# Substitutions in a minibinder against an ATPase F subunit

The target is the F subunit of a vacuolar H+-transporting two-sector ATPase from Gammaproteobacteria, possibly one domain of it. Its site combines largely hydrophobic strands with helices and loops bearing several arginines. The binder is a helical protein of 84 residues. All structures and outcomes are computed, and none is measured.

Target sequence: MTVPVFIGDEWTAAGWRLAGARVMVPDVEPAAVRAAFDEACEASPPLVLVAARFARLLDSDRLMQARRMLDPPVLVIGDAAGSDRPDDVAGAIRERMGVAR

Starting binder: SFDGITPEELKKFLEIAKLLLKLYTRLVIPAVETGDEKKLENLIQNFEDAILQLMDNFGVTDESFLEEQMKKFEEEIEKIKAAV

Computed backbone of the complex, before any changes:
Amino acid sequence: MTVPVFIGDEWTAAGWRLAGARVMVPDVEPAAVRAAFDEACEASPPLVLVAARFARLLDSDRLMQARRMLDPPVLVIGDAAGSDRPDDVAGAIRERMGVAR
Amino acid sequence: SFDGITPEELKKFLEIAKLLLKLYTRLVIPAVETGDEKKLENLIQNFEDAILQLMDNFGVTDESFLEEQMKKFEEEIEKIKAAV
Repeated sequence: MTVPVFIGDEWTAAGWRLAGARVMVPDVEPAAVRAAFDEACEASPPLVLVAARFARLLDSDRLMQARRMLDPPVLVIGDAAGSDRPDDVAGAIRERMGVAR
Repeated sequence: SFDGITPEELKKFLEIAKLLLKLYTRLVIPAVETGDEKKLENLIQNFEDAILQLMDNFGVTDESFLEEQMKKFEEEIEKIKAAV
């Protein structure tokens, strides 16, 4: 059974590694992040978690395609310090579901 | 509401939600042990955002499901606090 994959910086990665995720720490540039993301998805893990800062480096069409396919499911997550979050994602989702933020 | 989701999709959705709860329960341990309330609050919010994204990805609109997951996470946090 494979484990979830986390893609992000080394400092955030340490917590995810201890939680039981496979961790990928690409260089902070679009090509490196895309390569790591593609590799993670090709491994068919149960879940791919991408830190918000790194998700912003992915082409929006690529990220939308991955979310639509659900194989694997892809989630964008904020850091524990609260310094970087997926802006408006939770708010937009709640609005579509009729839940006030 | 779980309407429009296949049994196979529902099973996968529920398995991933359970995995997220397990991961975040492990992630919060250091914040609980050190009493870092801001980090704990941020991790709780991150868990909620993750569950909401998962629900959106699978087309799940059942608001009570989100409430149940947040309650389960809160209960896990209280267990960690009791063990510290």

Each step substitutes binder residues in the incumbent, the best design so far, which stays in place unless stated otherwise.

## Helices 1 and 2

The binder with E33R/K39E is predicted to match the incumbent. Position 33, in helix 1, has no steady target contact with either side chain. Position 39, in helix 2, rests on target Ala80 as Lys or Glu, a contact that seems indifferent to charge.

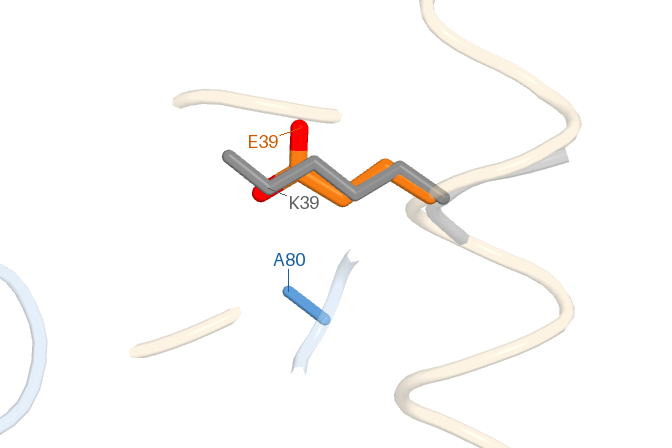
K39E beside target Ala80, with the old side chain gray, the new one orange and target residues blue. Here and below, any dashes link polar atoms that lie close in one sampled model; the discussion ignores those that don't recur across predictions.

Against the incumbent, K12Y/D56K is predicted to bind more weakly. In helix 1, Tyr12 preserves the lysine's hydrogen bond to the target Leu70 backbone and its contact with Pro73. In helix 2, Lys56 loses the aspartate's salt bridge to target Arg96 and its packing on Ile93, and nearby contacts with target Arg94 and Met97 disappear. Placing a positive charge near arginines is the likelier cause, though neither substitution is tested alone.

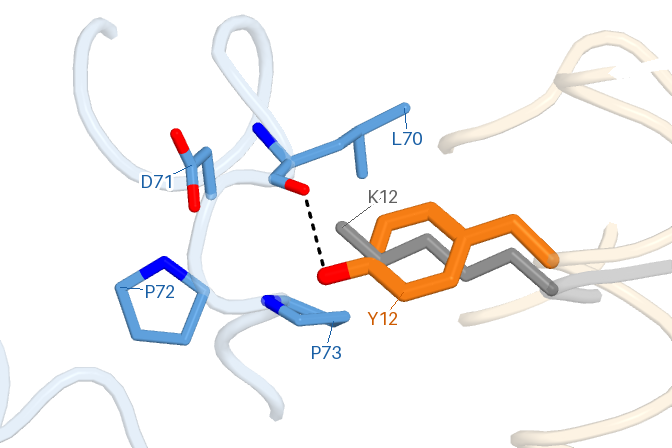
K12Y with target Leu70, Asp71 and Pro73.

The model estimates that I16T boosts binding, and this variant becomes the incumbent. The smaller, more polar threonine touches target Leu47 and Pro73, as isoleucine does. Binder Lys12 gains a salt bridge to target Asp71, while binder Asn57 leaves target Leu70. A small repositioning of helix 1 may account for the gain.

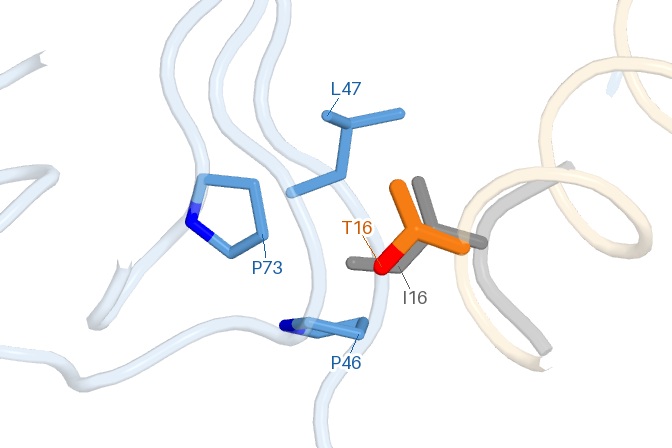
I16T with target Pro46, Leu47 and Pro73.

L19F/A50Y reads as a large loss in predicted affinity. Phe19 in helix 1 retains target Pro4 and Pro46 but loses Leu47. In helix 2, Ala50 only grazes target Leu75, whereas Tyr50 reaches Ile77 and bonds to the Gly78 backbone. Binder Asn46 loses its own bond to that glycine, and binder Leu20 and Asn42 also shed contacts. One or both rings may be too bulky for the fit against the strands.

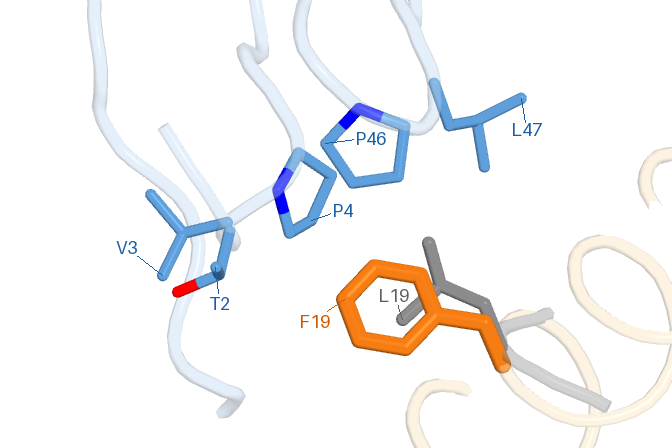
L19F with target Pro4, Pro46 and Leu47.

The binder with D49T/A50G is expected to perform like the incumbent. Position 49 trades a salt bridge to target Arg85 for packing on Ala90, and Gly50 remains marginal to target Leu75. The bridge appears dispensable or compensated.

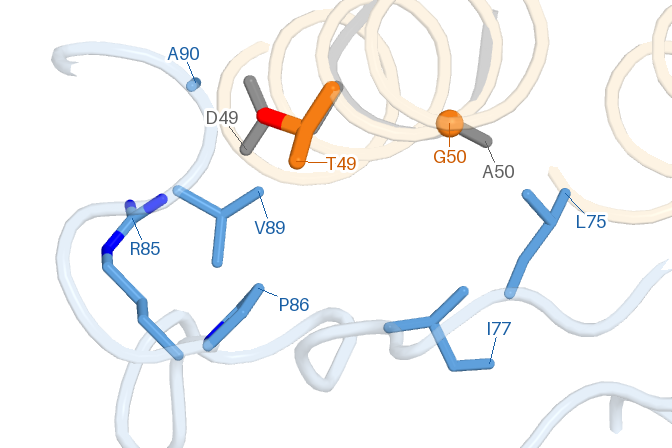
D49T/A50G with target Leu75, Ile77, Arg85 and Ala90.

## The end of helix 2 and the adjoining loop

The N57S variant and the incumbent are predicted to bind about equally. Asn57 lies against target Arg67 and bonds to the Val74 backbone, while the shorter serine only skims Arg67 and Leu70. New contacts from binder Gln53 to target Leu75 and Val89 may offset the loss.

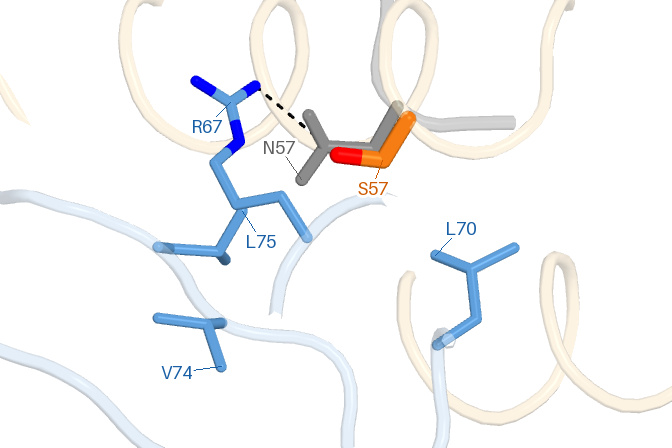
N57S with target Arg67, Leu70 and Val74.

By the model's estimate, V60I leaves binding essentially unchanged. This loop valine scarcely reaches target Met97, and isoleucine makes no steady contact, so the extra carbon apparently has nothing to pack against.

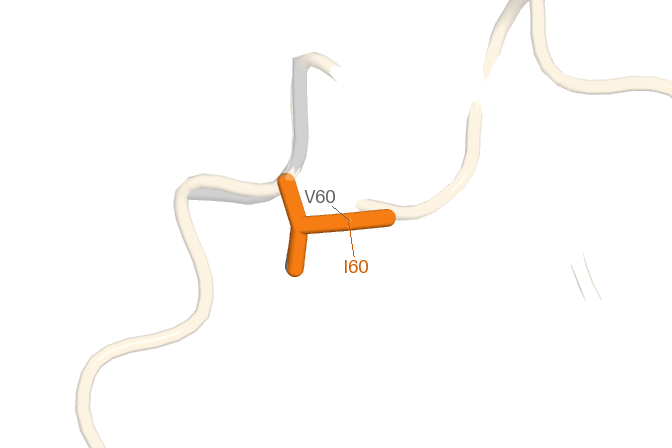
V60I, with no target residue close enough to be drawn.

## Contacts across the three helices

T16V/L27E probably lowers affinity, according to the prediction. In helix 1, Val16 keeps target Leu47 but loses Pro73. Glu27 still lies on target Gly15 and Trp16, putting a carboxylate on a nonpolar patch previously covered by leucine. Either the lost contact or the cost of desolvating that charge could be responsible.

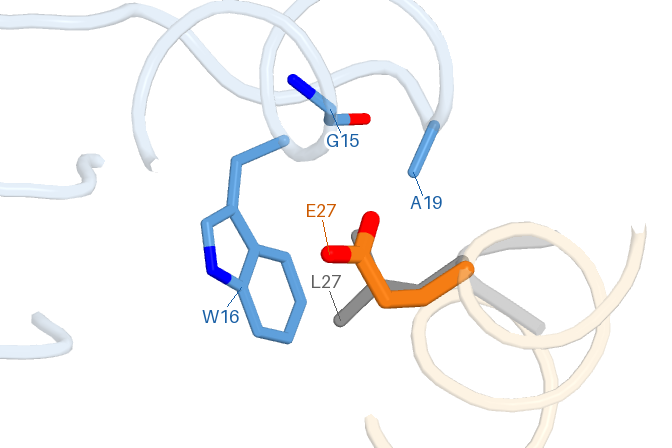
L27E with target Gly15, Trp16 and Ala19.

The binder with E63A is predicted to equal the incumbent. Shortening this helix 3 side chain nearly removes its contact with target Val99, suggesting that the glutamate contributes little.

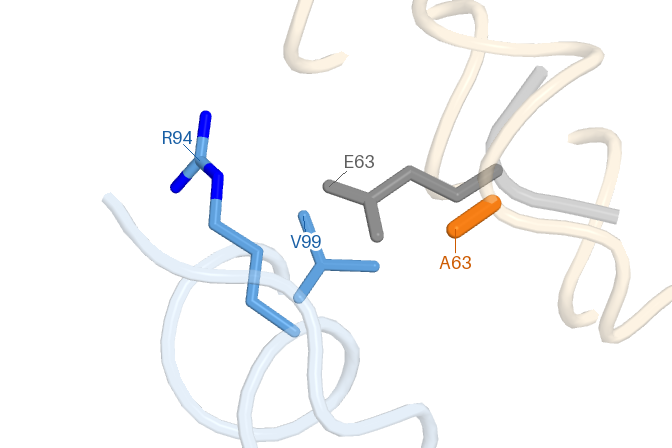
E63A with target Arg94 and Val99.

For Y24T/D49A versus the incumbent, computed binding is about the same. Thr24 in helix 1 gives up most of the tyrosine's contact with target Trp16, and Ala49 cannot form the salt bridge to target Arg85. Binder Asn42 and Gln45 now hydrogen-bond to that arginine, perhaps compensating.

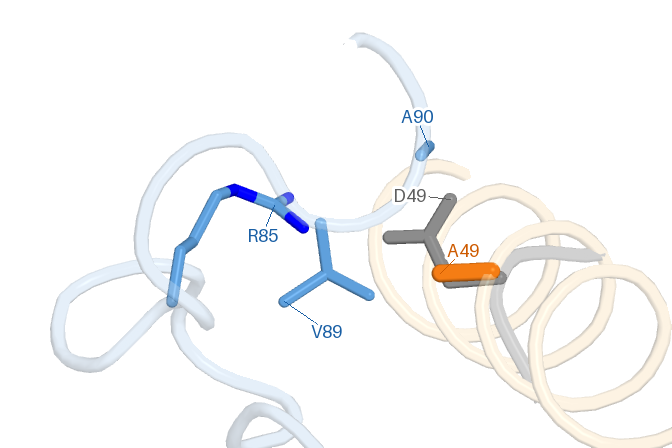
D49A with target Arg85, Val89 and Ala90.

The model finds no appreciable change in binding with R26K. Lysine keeps this helix 1 position against target Ala19 but lacks the arginine's hydrogen bond to its backbone, which therefore seems to matter little.

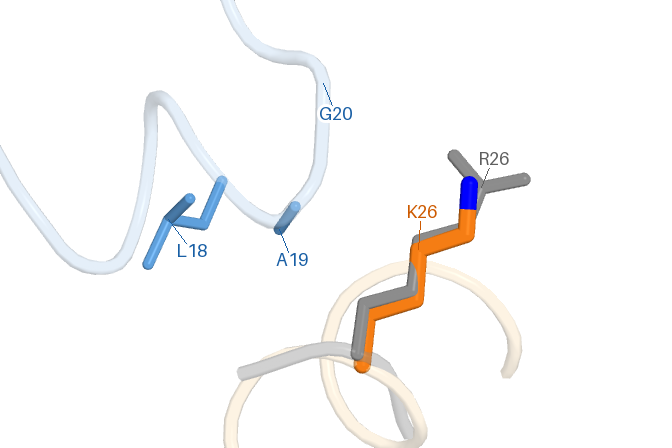
R26K with target Leu18, Ala19 and Gly20.

## Helix 2 and the start of helix 3

N42M/A50I probably makes no real difference to predicted affinity. Met42 abandons the asparagine's hydrogen bonds to the target Ala80 and Ala81 backbone, while Ile50 fills space against target Leu75 and Ile77. Added hydrophobic packing may balance the polar losses.

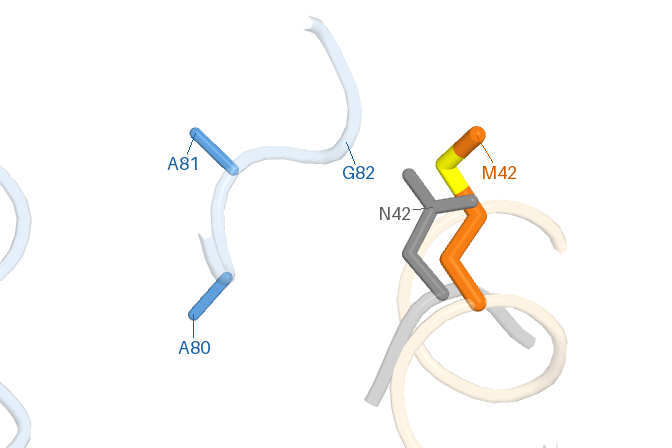
N42M with target Ala80, Ala81 and Gly82.

The binder with N57S/E63I is predicted to outbind the incumbent and replaces it. Ser57 lacks the asparagine's bond to target Val74 but here hydrogen-bonds to Arg67, as does the backbone of binder Gln53. Position 63 shifts from target Val99 to Met97, a suitable partner for isoleucine. The salt bridges from binder Lys12 to target Asp71 and binder Asp49 to target Arg85 lapse. Since N57S alone is neutral, the gain plausibly comes from Ile63 or from the pair together.

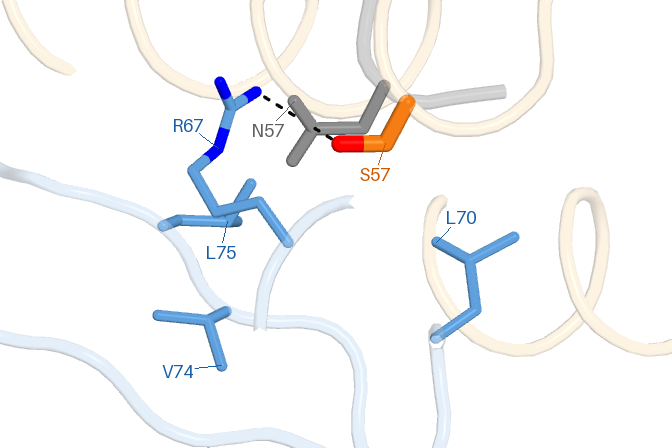
N57S with target Arg67, Leu70 and Val74.

Compared with this incumbent, L43S/D49A is expected to bind less tightly. Ser43 largely loses the leucine's packing on target Ala80. Asp49, which now touches target Ala90 and pairs with Arg94, gives way to an alanine that does little of the former and none of the latter. Both hydrogen bonds to target Arg67 also vanish. The earlier tolerance of Ala49 points toward Leu43, but the aspartate's new partner leaves the attribution open.

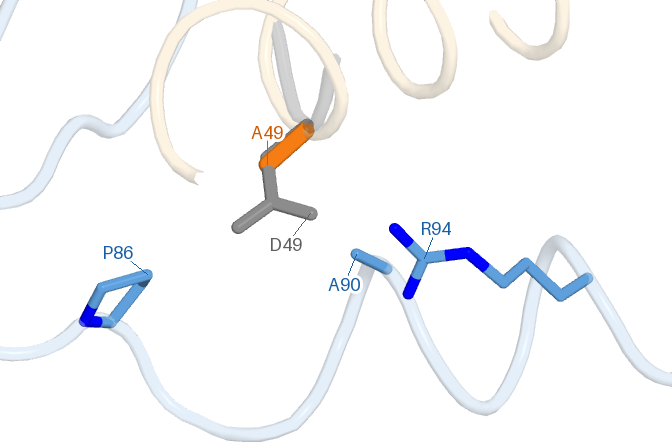
D49A with target Pro86, Ala90 and Arg94.

The model estimates that K39E/E48K strengthens binding, and both substitutions are carried forward. Position 39 stays on target Ala80. Lys48 exchanges the glutamate's salt bridge to target Arg94 for hydrogen bonds to the backbone of Ala100 and Arg101, whose carbonyls suit an ammonium group. Binder Leu52 adds contact with target Val99, although binder Asp49 comes near the like-charged target Asp87. Securing the target's C-terminal tail is the more plausible explanation, since K39E shows no gain alongside E33R, but E48K is not tested alone.

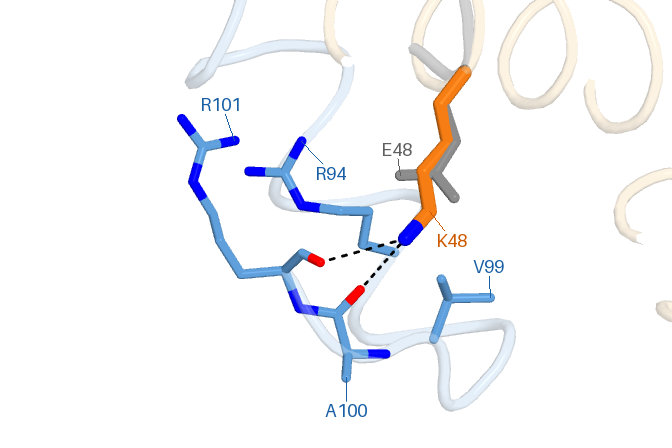
E48K with target Arg94, Val99, Ala100 and Arg101.

K48H/L52Y is a probable loss in modelled affinity. The shorter histidine has no steady contact, forfeiting the bonds to the target's tail. Tyr52 lies on target Ala90, whereas leucine touches Arg94 and Val99. Both changes loosen the hold on this region, and their shares cannot be separated.

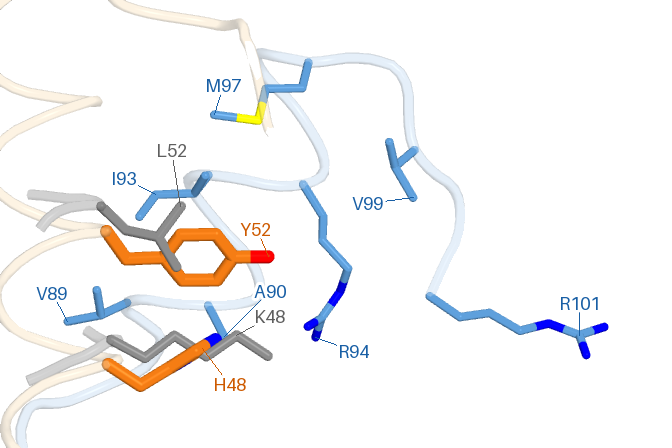
K48H/L52Y with target Ala90, Arg94, Val99 and Arg101.

## The resulting interface

The best design carries I16T/K39E/E48K/N57S/E63I. It is predicted to bind far better than the starting binder, and its modelled interface is confident.

Final binder: SFDGITPEELKKFLETAKLLLKLYTRLVIPAVETGDEKELENLIQNFKDAILQLMDSFGVTDISFLEEQMKKFEEEIEKIKAAV

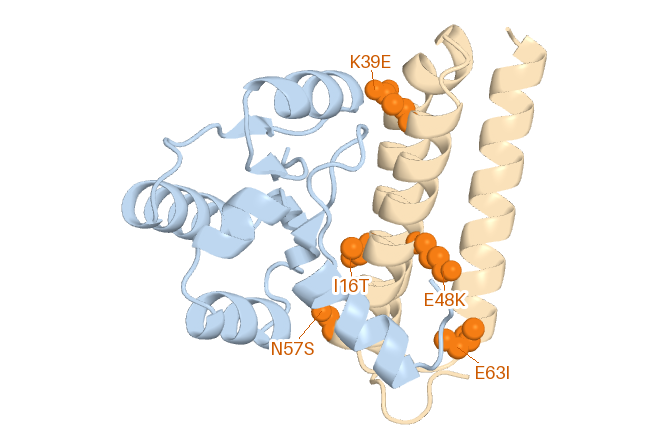
The whole final complex, with the target pale blue, the binder pale orange and side chains that differ from the start as orange spheres.

On binder helix 1, the predictions favor threonine at 16 beside target Pro73 and leucines at 19, 20, 23 and 27, covering the nonpolar surface around target Pro4, Trp16, Leu47 and Leu75. On helix 2, they favor Leu43 against target Ala80, Leu52 against Val99, an acid at 56 facing Arg96, and Lys48 reaching the tail's backbone. Binder Asn42, Asn46 and Gln53 supply further bonds to the target backbone. Ser57 at target Arg67 is favored together with hydrophobic Ile63 on target Met97.

Binder positions 26, 33, 39 and 60 appear tolerant of the changes tried. The combination to avoid most is aromatic bulk at 19 and 50. Charge at 27, a positive residue at 56, a small polar residue at 43, and histidine at 48 with tyrosine at 52 also look unfavorable, although each of these warnings rests on paired substitutions.